User: A methionine on the helical face of an Hpt domain-containing protein from Roseibacillus ishigakijimensis has several side chains of a nanobody gathered around it. How do edits to this binder change the interface?

The target sequence: MTMDDLIDEDYLQSLGGREDEEIGLVLEDFLSGLPDSAHSLRQRLEAGERERVREEAHALKGSARMCGFAAIGNKAAELEEMAAGGQALPEGEQWSEDVVKLGEATQRALR

The starting nanobody: EVQLVESGGGVVQPGGSLRLSCVASRIFDNSDATAWYRQTPGNQRDWLATIMSNDLKLYADSVKGRFTVSRDNAKNTVYLQMNSLRPEDTALYYCRDMADDYWGQGTLVTVSS

Modelled complex:
């Protein structure tokens, strides 16, 4: 997975660039909270709470895309679509681990 | 599946104020991150302000201190309060839903003597 897959640099540049102090703080705030978001979704997935999964995946998608975190946003969008469409939901533990790994990769790419 | 409707545009003198509204048609999507943009003829849309789902706010340097973005989740509405308006603020103003990348149709603001 390349940096272009993780981070939408053109989008972030349109806001003033990720070197802007305020932008950087928002990006780091999102990433620091990501494990908690992943854990919440894991619990919803394990409980079979399909509408809650859809709602939380949608919120994660929006927040990630606002930060320019394309891979995390797309991962959340896929889950939202599965939940909305009545498809079988992924295993909660694996899905959560994949999201946390994406967050770690994104953190490294920001350097 | 989401419709965004901007309102509150109009004609105002330099130094004046306007408050724009962006209403989303889906009541249950009020957690979405919302951004404001503006466009003058022949130019690309310029980003102005963003309000995050957790209420953190970002502003472009050109409007910082003059514009304030806010949200009323009960009304599924995001506002842009515009103060100290200048002729160069004349533009078509749009809101954008970041989760699904929807845009409204725009509301015209004219700042003229």
């Amino acid at each position: 997975m390349t940096m272009d897959d993780l981070i939408d640099e053109d989008y972030l540049q349109s806001l003033g660039g990720r070197e802007d102090e305020e932008i950087g703080l928002v990006l780091e705030d999102f990433l620091s909270g990501l494990p908690d978001s992943a854990h919440s979704l894991r619990q919803r997935l394990e409980a079979g709470e399909r509408e809650r999964v859809r709602e939380e995946a949608h919120a994660l998608k929006g927040s990630a895309r606002m930060c320019g975190f394309a891979a995390i946003g797309n991962k959340a969008a896929e889950l939202e679509e599965m939940a909305a469409g009545g498809q079988a939901l992924p295993e909660g533990e694996q899905w959560s681990e994949d999201v946390v790994k994406l967050g770690e990769a994104t953190q490294r790419a920001l350097r | 599946e989401v419709q965004l409707v901007e309102s509150g545009g109009g004609v105002v003198q330099p130094g004046g104020s306007l408050r724009l509204s962006c209403v989303a048609s889906r009541i249950f999507d009020n957690s979405d991150a919302t951004a404001w943009y503006r466009q003058t003829p022949g130019n690309q849309r310029d980003w102005l302000a963003t309000i995050m789902s957790n209420d953190l706010k970002l502003y472009a340097d050109s409007v910082k201190g003059r514009f304030t973005v806010s949200r009323d989740n009960a009304k599924n509405t995001v506002y842009l309060q515009m103060n100290s308006l200048r002729p160069e603020d004349t533009a078509l103003y749009y809101c954008r839903d970041m989760a699904d990348d929807y845009w409204g149709q725009g509301t015209l603001v004219t700042v003229s003597s």

Advisor: Every structure and binding effect here is computed; no binder has been made or tested. Numbering runs sequentially along each chain, not by an antibody scheme.

That methionine is the target's Met66, touched by the binder's Ala33, Thr50, Met52 and Met98. Around it, the target offers nonpolar side chains such as Leu15 and Val26, and polar ones such as Glu22, His58 and Lys61. Each round compares an edit with the parent, the best design so far.

User: How is binding affected by Ser31 to Leu, in CDR1?

Advisor: Positively, in the prediction. Neither residue holds a steady contact with the target, though the binder's Ala33 now also packs against the target's Gly62. The effect may be indirect, through the way the loop sits. Leu31 joins the parent.

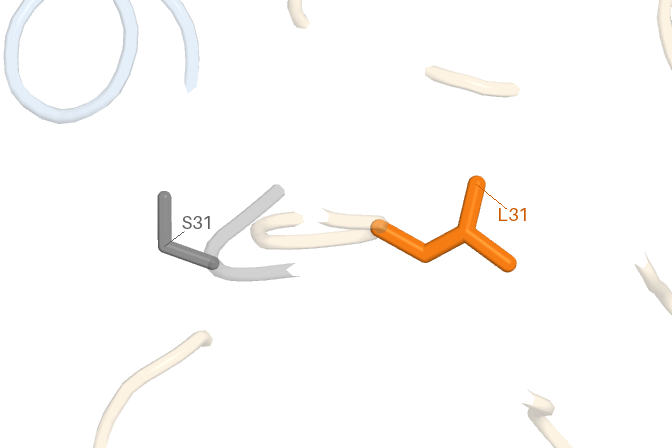
Ser31 to Leu, with the old binder laid onto the new pose and no target residue near enough to draw; close-ups show old side chains gray, new ones orange and target residues blue. Dashes in these pictures mark polar contacts in a single prediction; the discussion ignores those that don't recur across predictions.

User: Does Ala99 to Val, in CDR3, make the association less stable?

Advisor: Yes, it is predicted to be far less stable. Ala99 makes a backbone hydrogen bond to the target's Arg65, whereas with valine no reliable binding arrangement emerges. A larger, wholly nonpolar side chain may suit this spot poorly, but that is only a guess. Ala99 stays.

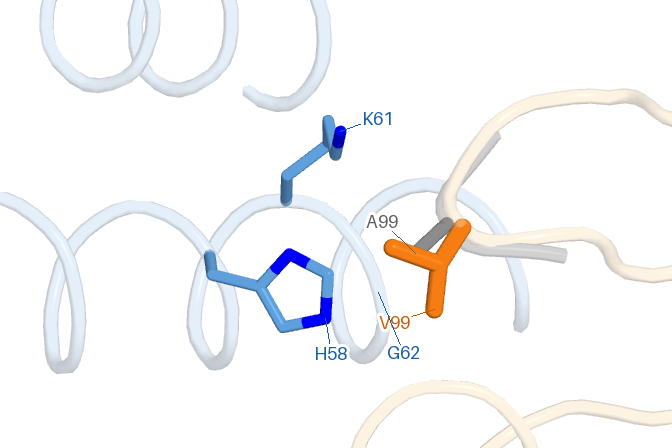
Ala99 to Val, beside the target's His58, Lys61 and Gly62.

User: Predict which way Asp101 to Asn, also in CDR3, shifts affinity.

Advisor: Neither way; predicted affinity is about the same. Neither side chain steadily touches the target, so the charge seems to matter little. The binder's Asn54 gains a hydrogen bond to the target's Asp29, without evident benefit. The parent keeps Asp101.

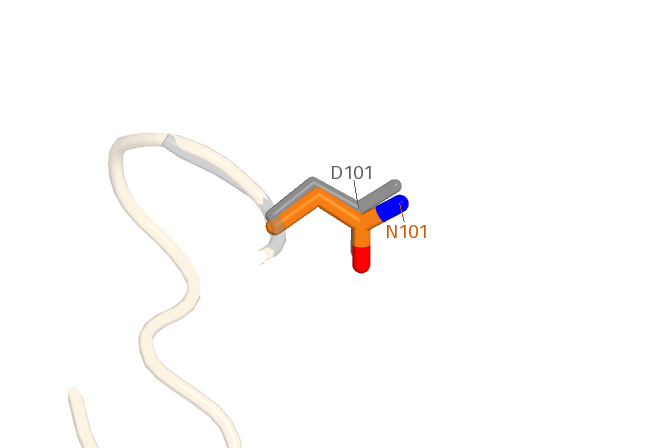
Asp101 to Asn, with no target residue close enough to draw.

User: What does Ala33 to Ile, in CDR1, do to binding?

Advisor: It harms predicted binding greatly. Alanine rests against the target's Gly62 and Met66, while the isoleucine variant finds no dependable pose. Glycine has no side chain and lets a partner come very close to the helix, so a bulky, branched residue probably lacks room. The edit is dropped.

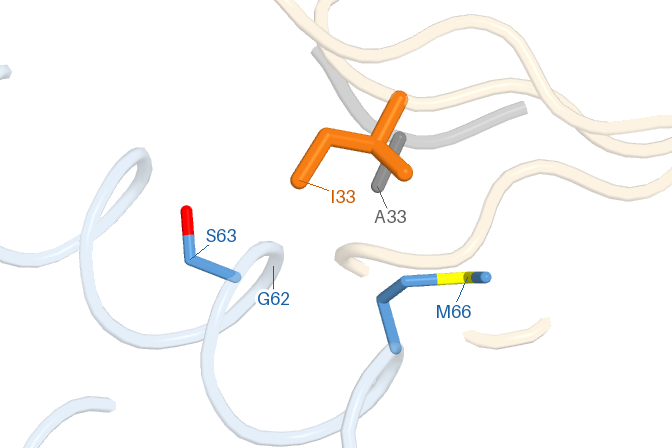
Ala33 to Ile, next to the target's Gly62, Ser63 and Met66.

User: Does Ala33 to Pro destabilize the complex?

Advisor: No, the modelled complex becomes far more stable. Proline keeps alanine's packing on the target's Gly62 and Met66, and the binder's Asp32 recovers the hydrogen bond and packing with the target's His58 that it has in the starting design. The compact ring restricts the backbone, which plausibly holds CDR1 in a fitting shape. Pro33 is carried forward.

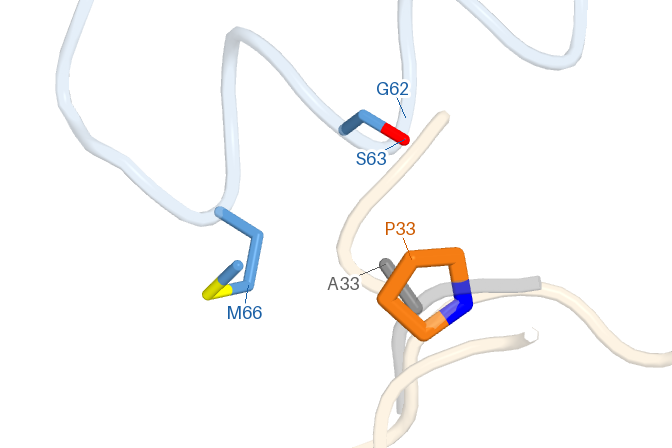
Ala33 to Pro, next to the target's Gly62, Ser63 and Met66.

User: In which direction does Asp32 to Tyr, next door, move affinity?

Advisor: Downward; computed affinity drops. Tyrosine packs on the target's His58 and Ala59 but loses aspartate's hydrogen bond to His58. The binder's Asn30 picks up the target's Ala59 and Glu55 backbone, and Pro33 reaches the target's Ser63. However, the binder's Asp100 loses its salt bridge to the target's Lys61, while also leaving the like-charged Glu80. The new contacts apparently do not repay the lost polar pairings, and Asp32 stays.

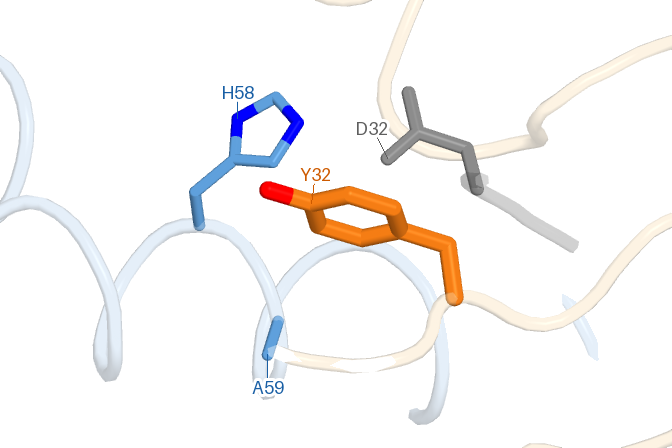
Asp32 to Tyr, with the target's His58 and Ala59.

User: How is binding affected by Phe28 to Ser, in CDR1?

Advisor: It isn't, really, as modelled. Phenylalanine leans on the target's His58, and serine makes no lasting contact, so that aromatic packing looks dispensable. The parent is unchanged.

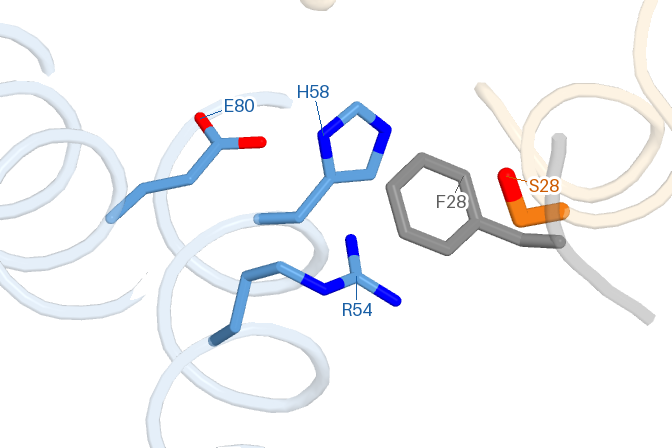
Phe28 to Ser, near the target's Arg54, His58 and Glu80.

User: Does Arg96 to Leu, at the base of CDR3, loosen the association?

Advisor: Yes, greatly, according to the prediction. Arginine only grazes the target's Tyr11, and leucine has no steady contact. Elsewhere, the binder's Asp32 stops packing on the target's His58 and Asp100 moves away from the target's Glu80, while CDR2 gains contacts with the target's Asp29 and Ile23. These shifts do not readily explain so large a loss; arginine may support the binder's own loops. It is retained.

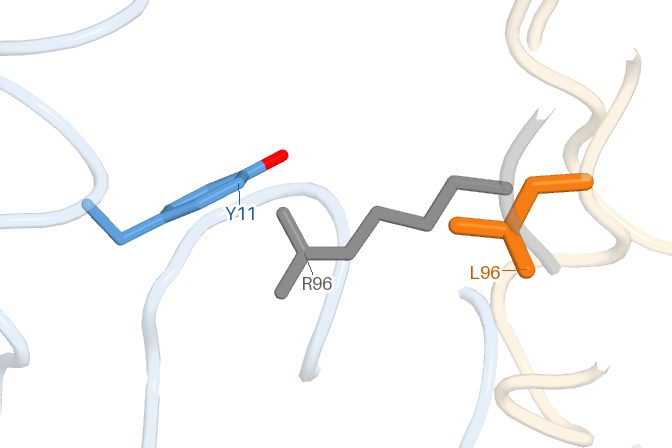
Arg96 to Leu, near the target's Tyr11.

User: Which way does Ala99 to Thr shift affinity?

Advisor: Neither; affinity is expected to hold about level. Threonine keeps the backbone hydrogen bond to the target's Arg65 and adds packing on its His58, Lys61 and Gly62. Since threonine is shaped much like valine, branching alone cannot explain the valine result. Perhaps a hydroxyl is better tolerated among these polar neighbors. Ala99 remains.

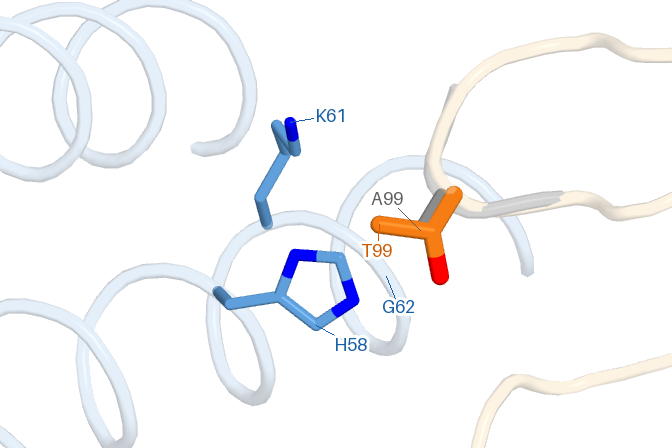
Ala99 to Thr, beside the target's His58, Lys61 and Gly62.

User: How does binding respond to Met52 to Ala, in CDR2?

Advisor: Favorably, the prediction says. Methionine touches the target's Val26 and Met66, while alanine touches only Met66. A gain despite the lost contact suggests that the long side chain is awkward here and that a methyl group lets the surfaces settle together. Ala52 enters the parent.

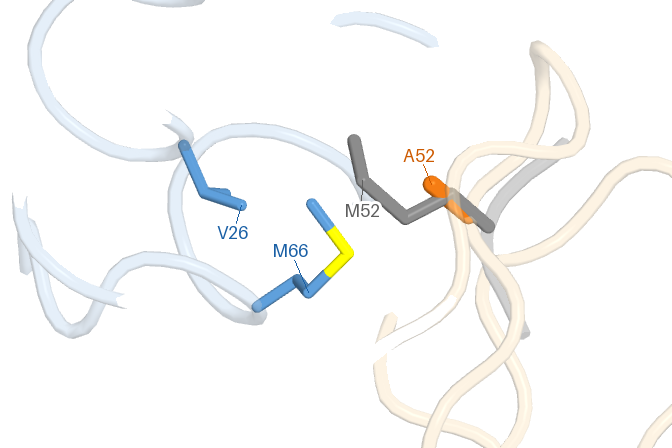
Met52 to Ala, with the target's Val26 and Met66.

User: Does Phe28 to Tyr make the association less stable?

Advisor: No, computed stability is about the same. In this parent Phe28 has no steady target contact, and tyrosine packs on the target's His58. As with serine, whether this position touches the histidine seems unimportant. Phe28 stays.

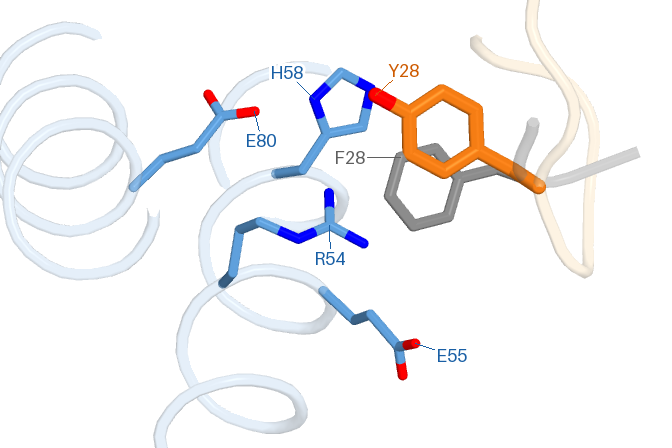
Phe28 to Tyr, near the target's Arg54, Glu55, His58 and Glu80.

User: Predict the direction of the affinity shift for Leu58 to Ile, in CDR2.

Advisor: Neither up nor down; predicted affinity is much the same. The binder's leucine lies against the target's Glu22 and Val26, and isoleucine keeps only Glu22. A similar nonpolar side chain seems to serve even without reaching Val26. The parent keeps leucine.

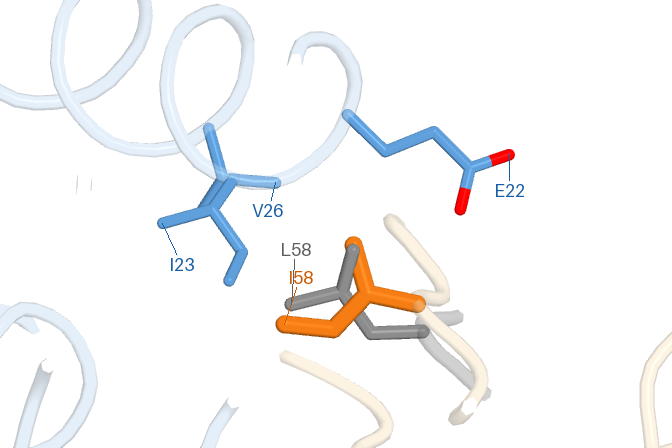
Leu58 to Ile, with the target's Glu22, Ile23 and Val26.

User: How is binding affected by changing Pro33 back to Ala?

Advisor: Very negatively, in the model. Alanine still touches the target's Gly62 and Met66, but the binder's Asp32 trades packing on the target's His58 for Ala59. New contacts from the binder's Ser53 to the target's Ser63, and from Leu56 to the target's Asp29, do not compensate. This supports the idea that proline works by shaping the loop, and it stays.

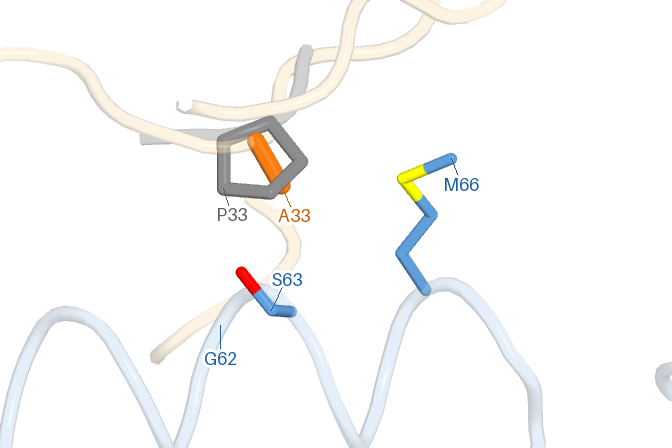
Pro33 to Ala, next to the target's Gly62, Ser63 and Met66.

User: Does Ala52 to Val reduce the stability of the complex?

Advisor: Yes, predicted stability falls. Valine still touches the target's Met66, but the binder's Thr50 loses Met66 and its Leu56 loses the target's Val26. The extra bulk may hold those neighbors off the surface. Both larger residues tried here fare worse than alanine, which is kept.

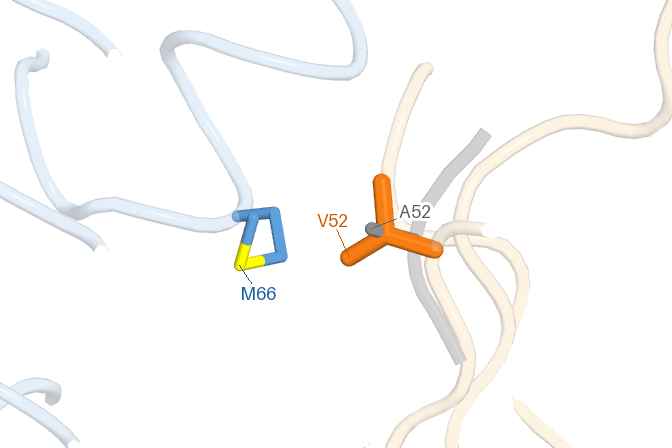
Ala52 to Val, against the target's Met66.

User: Where does Met98 to Ile, in CDR3, send affinity?

Advisor: Nowhere much; computed affinity holds steady. Methionine packs on the target's Tyr11 and Met66, while isoleucine packs on its Arg65 and Met66. Nonpolar contact with Met66 survives, which may be what counts. Met98 remains.

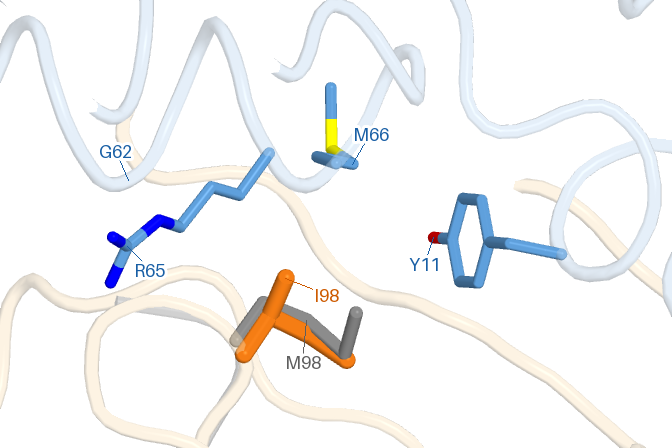
Met98 to Ile, among the target's Tyr11, Gly62, Arg65 and Met66.

User: How is binding affected by Leu56 to Met, in CDR2?

Advisor: Hardly at all, by prediction. Methionine keeps leucine's contact with the target's Val26 and also reaches its Asp29, to which the binder's Asn54 gains a hydrogen bond. Once more, contacts with Asp29 bring no evident benefit, and Leu56 stays.

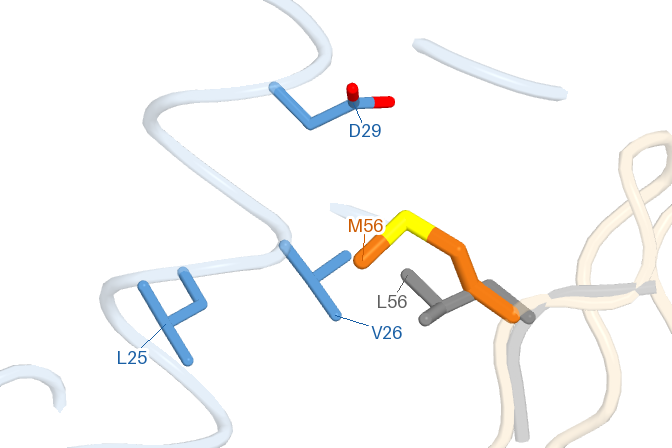
Leu56 to Met, with the target's Leu25, Val26 and Asp29.

User: Which design comes out best overall?

Advisor: The one combining Ser31 to Leu, Ala33 to Pro and Met52 to Ala. It is predicted to bind far better than the starting nanobody, with a confidently modelled interface.

Its sequence: EVQLVESGGGVVQPGGSLRLSCVASRIFDNLDPTAWYRQTPGNQRDWLATIASNDLKLYADSVKGRFTVSRDNAKNTVYLQMNSLRPEDTALYYCRDMADDYWGQGTLVTVSS

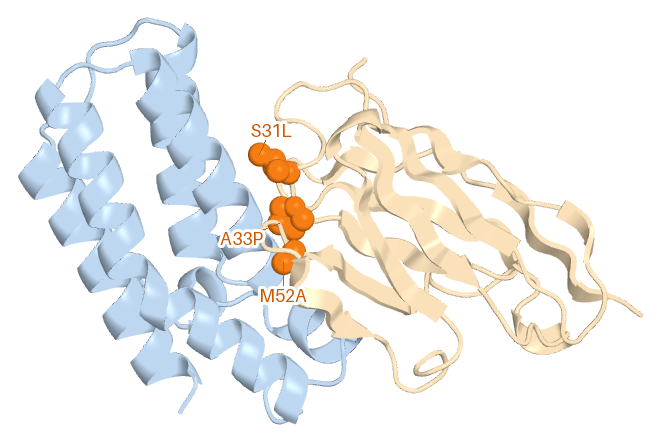
The whole final complex, with the target pale blue, the binder pale orange and the side chains that differ from the start as orange spheres.

User: What does this target want from a binder?

Advisor: The predictions favor a close, compact fit over the target's Gly62 and Met66. On the binder, that means proline at 33, alanine at 52 and a nonpolar residue such as methionine or isoleucine at 98, with Thr50 alongside. The binder's Leu56 and Leu58 cover the target's Val26 and each tolerates a similar nonpolar replacement, while its Trp47, never varied, rests on the target's Leu15.

Polar pairings surround that patch: the binder's Asp32 with the target's His58, Asp100 with Lys61, Lys64 with Glu22, and the backbone of Ala99 with Arg65. Of these side chains, the results support keeping aspartate at 32 and alanine or threonine at 99; Asp100 and Lys64 are never edited. The predictions also favor the binder's Leu31 and Arg96, though neither has much target contact, while positions 28 and 101 accept the changes tried.

They argue against isoleucine or alanine at 33, larger side chains at 52, valine at 99, tyrosine at 32 and leucine at 96. Extra contacts alone are a poor guide here, and a well-shaped loop with snugly sized side chains appears to matter more.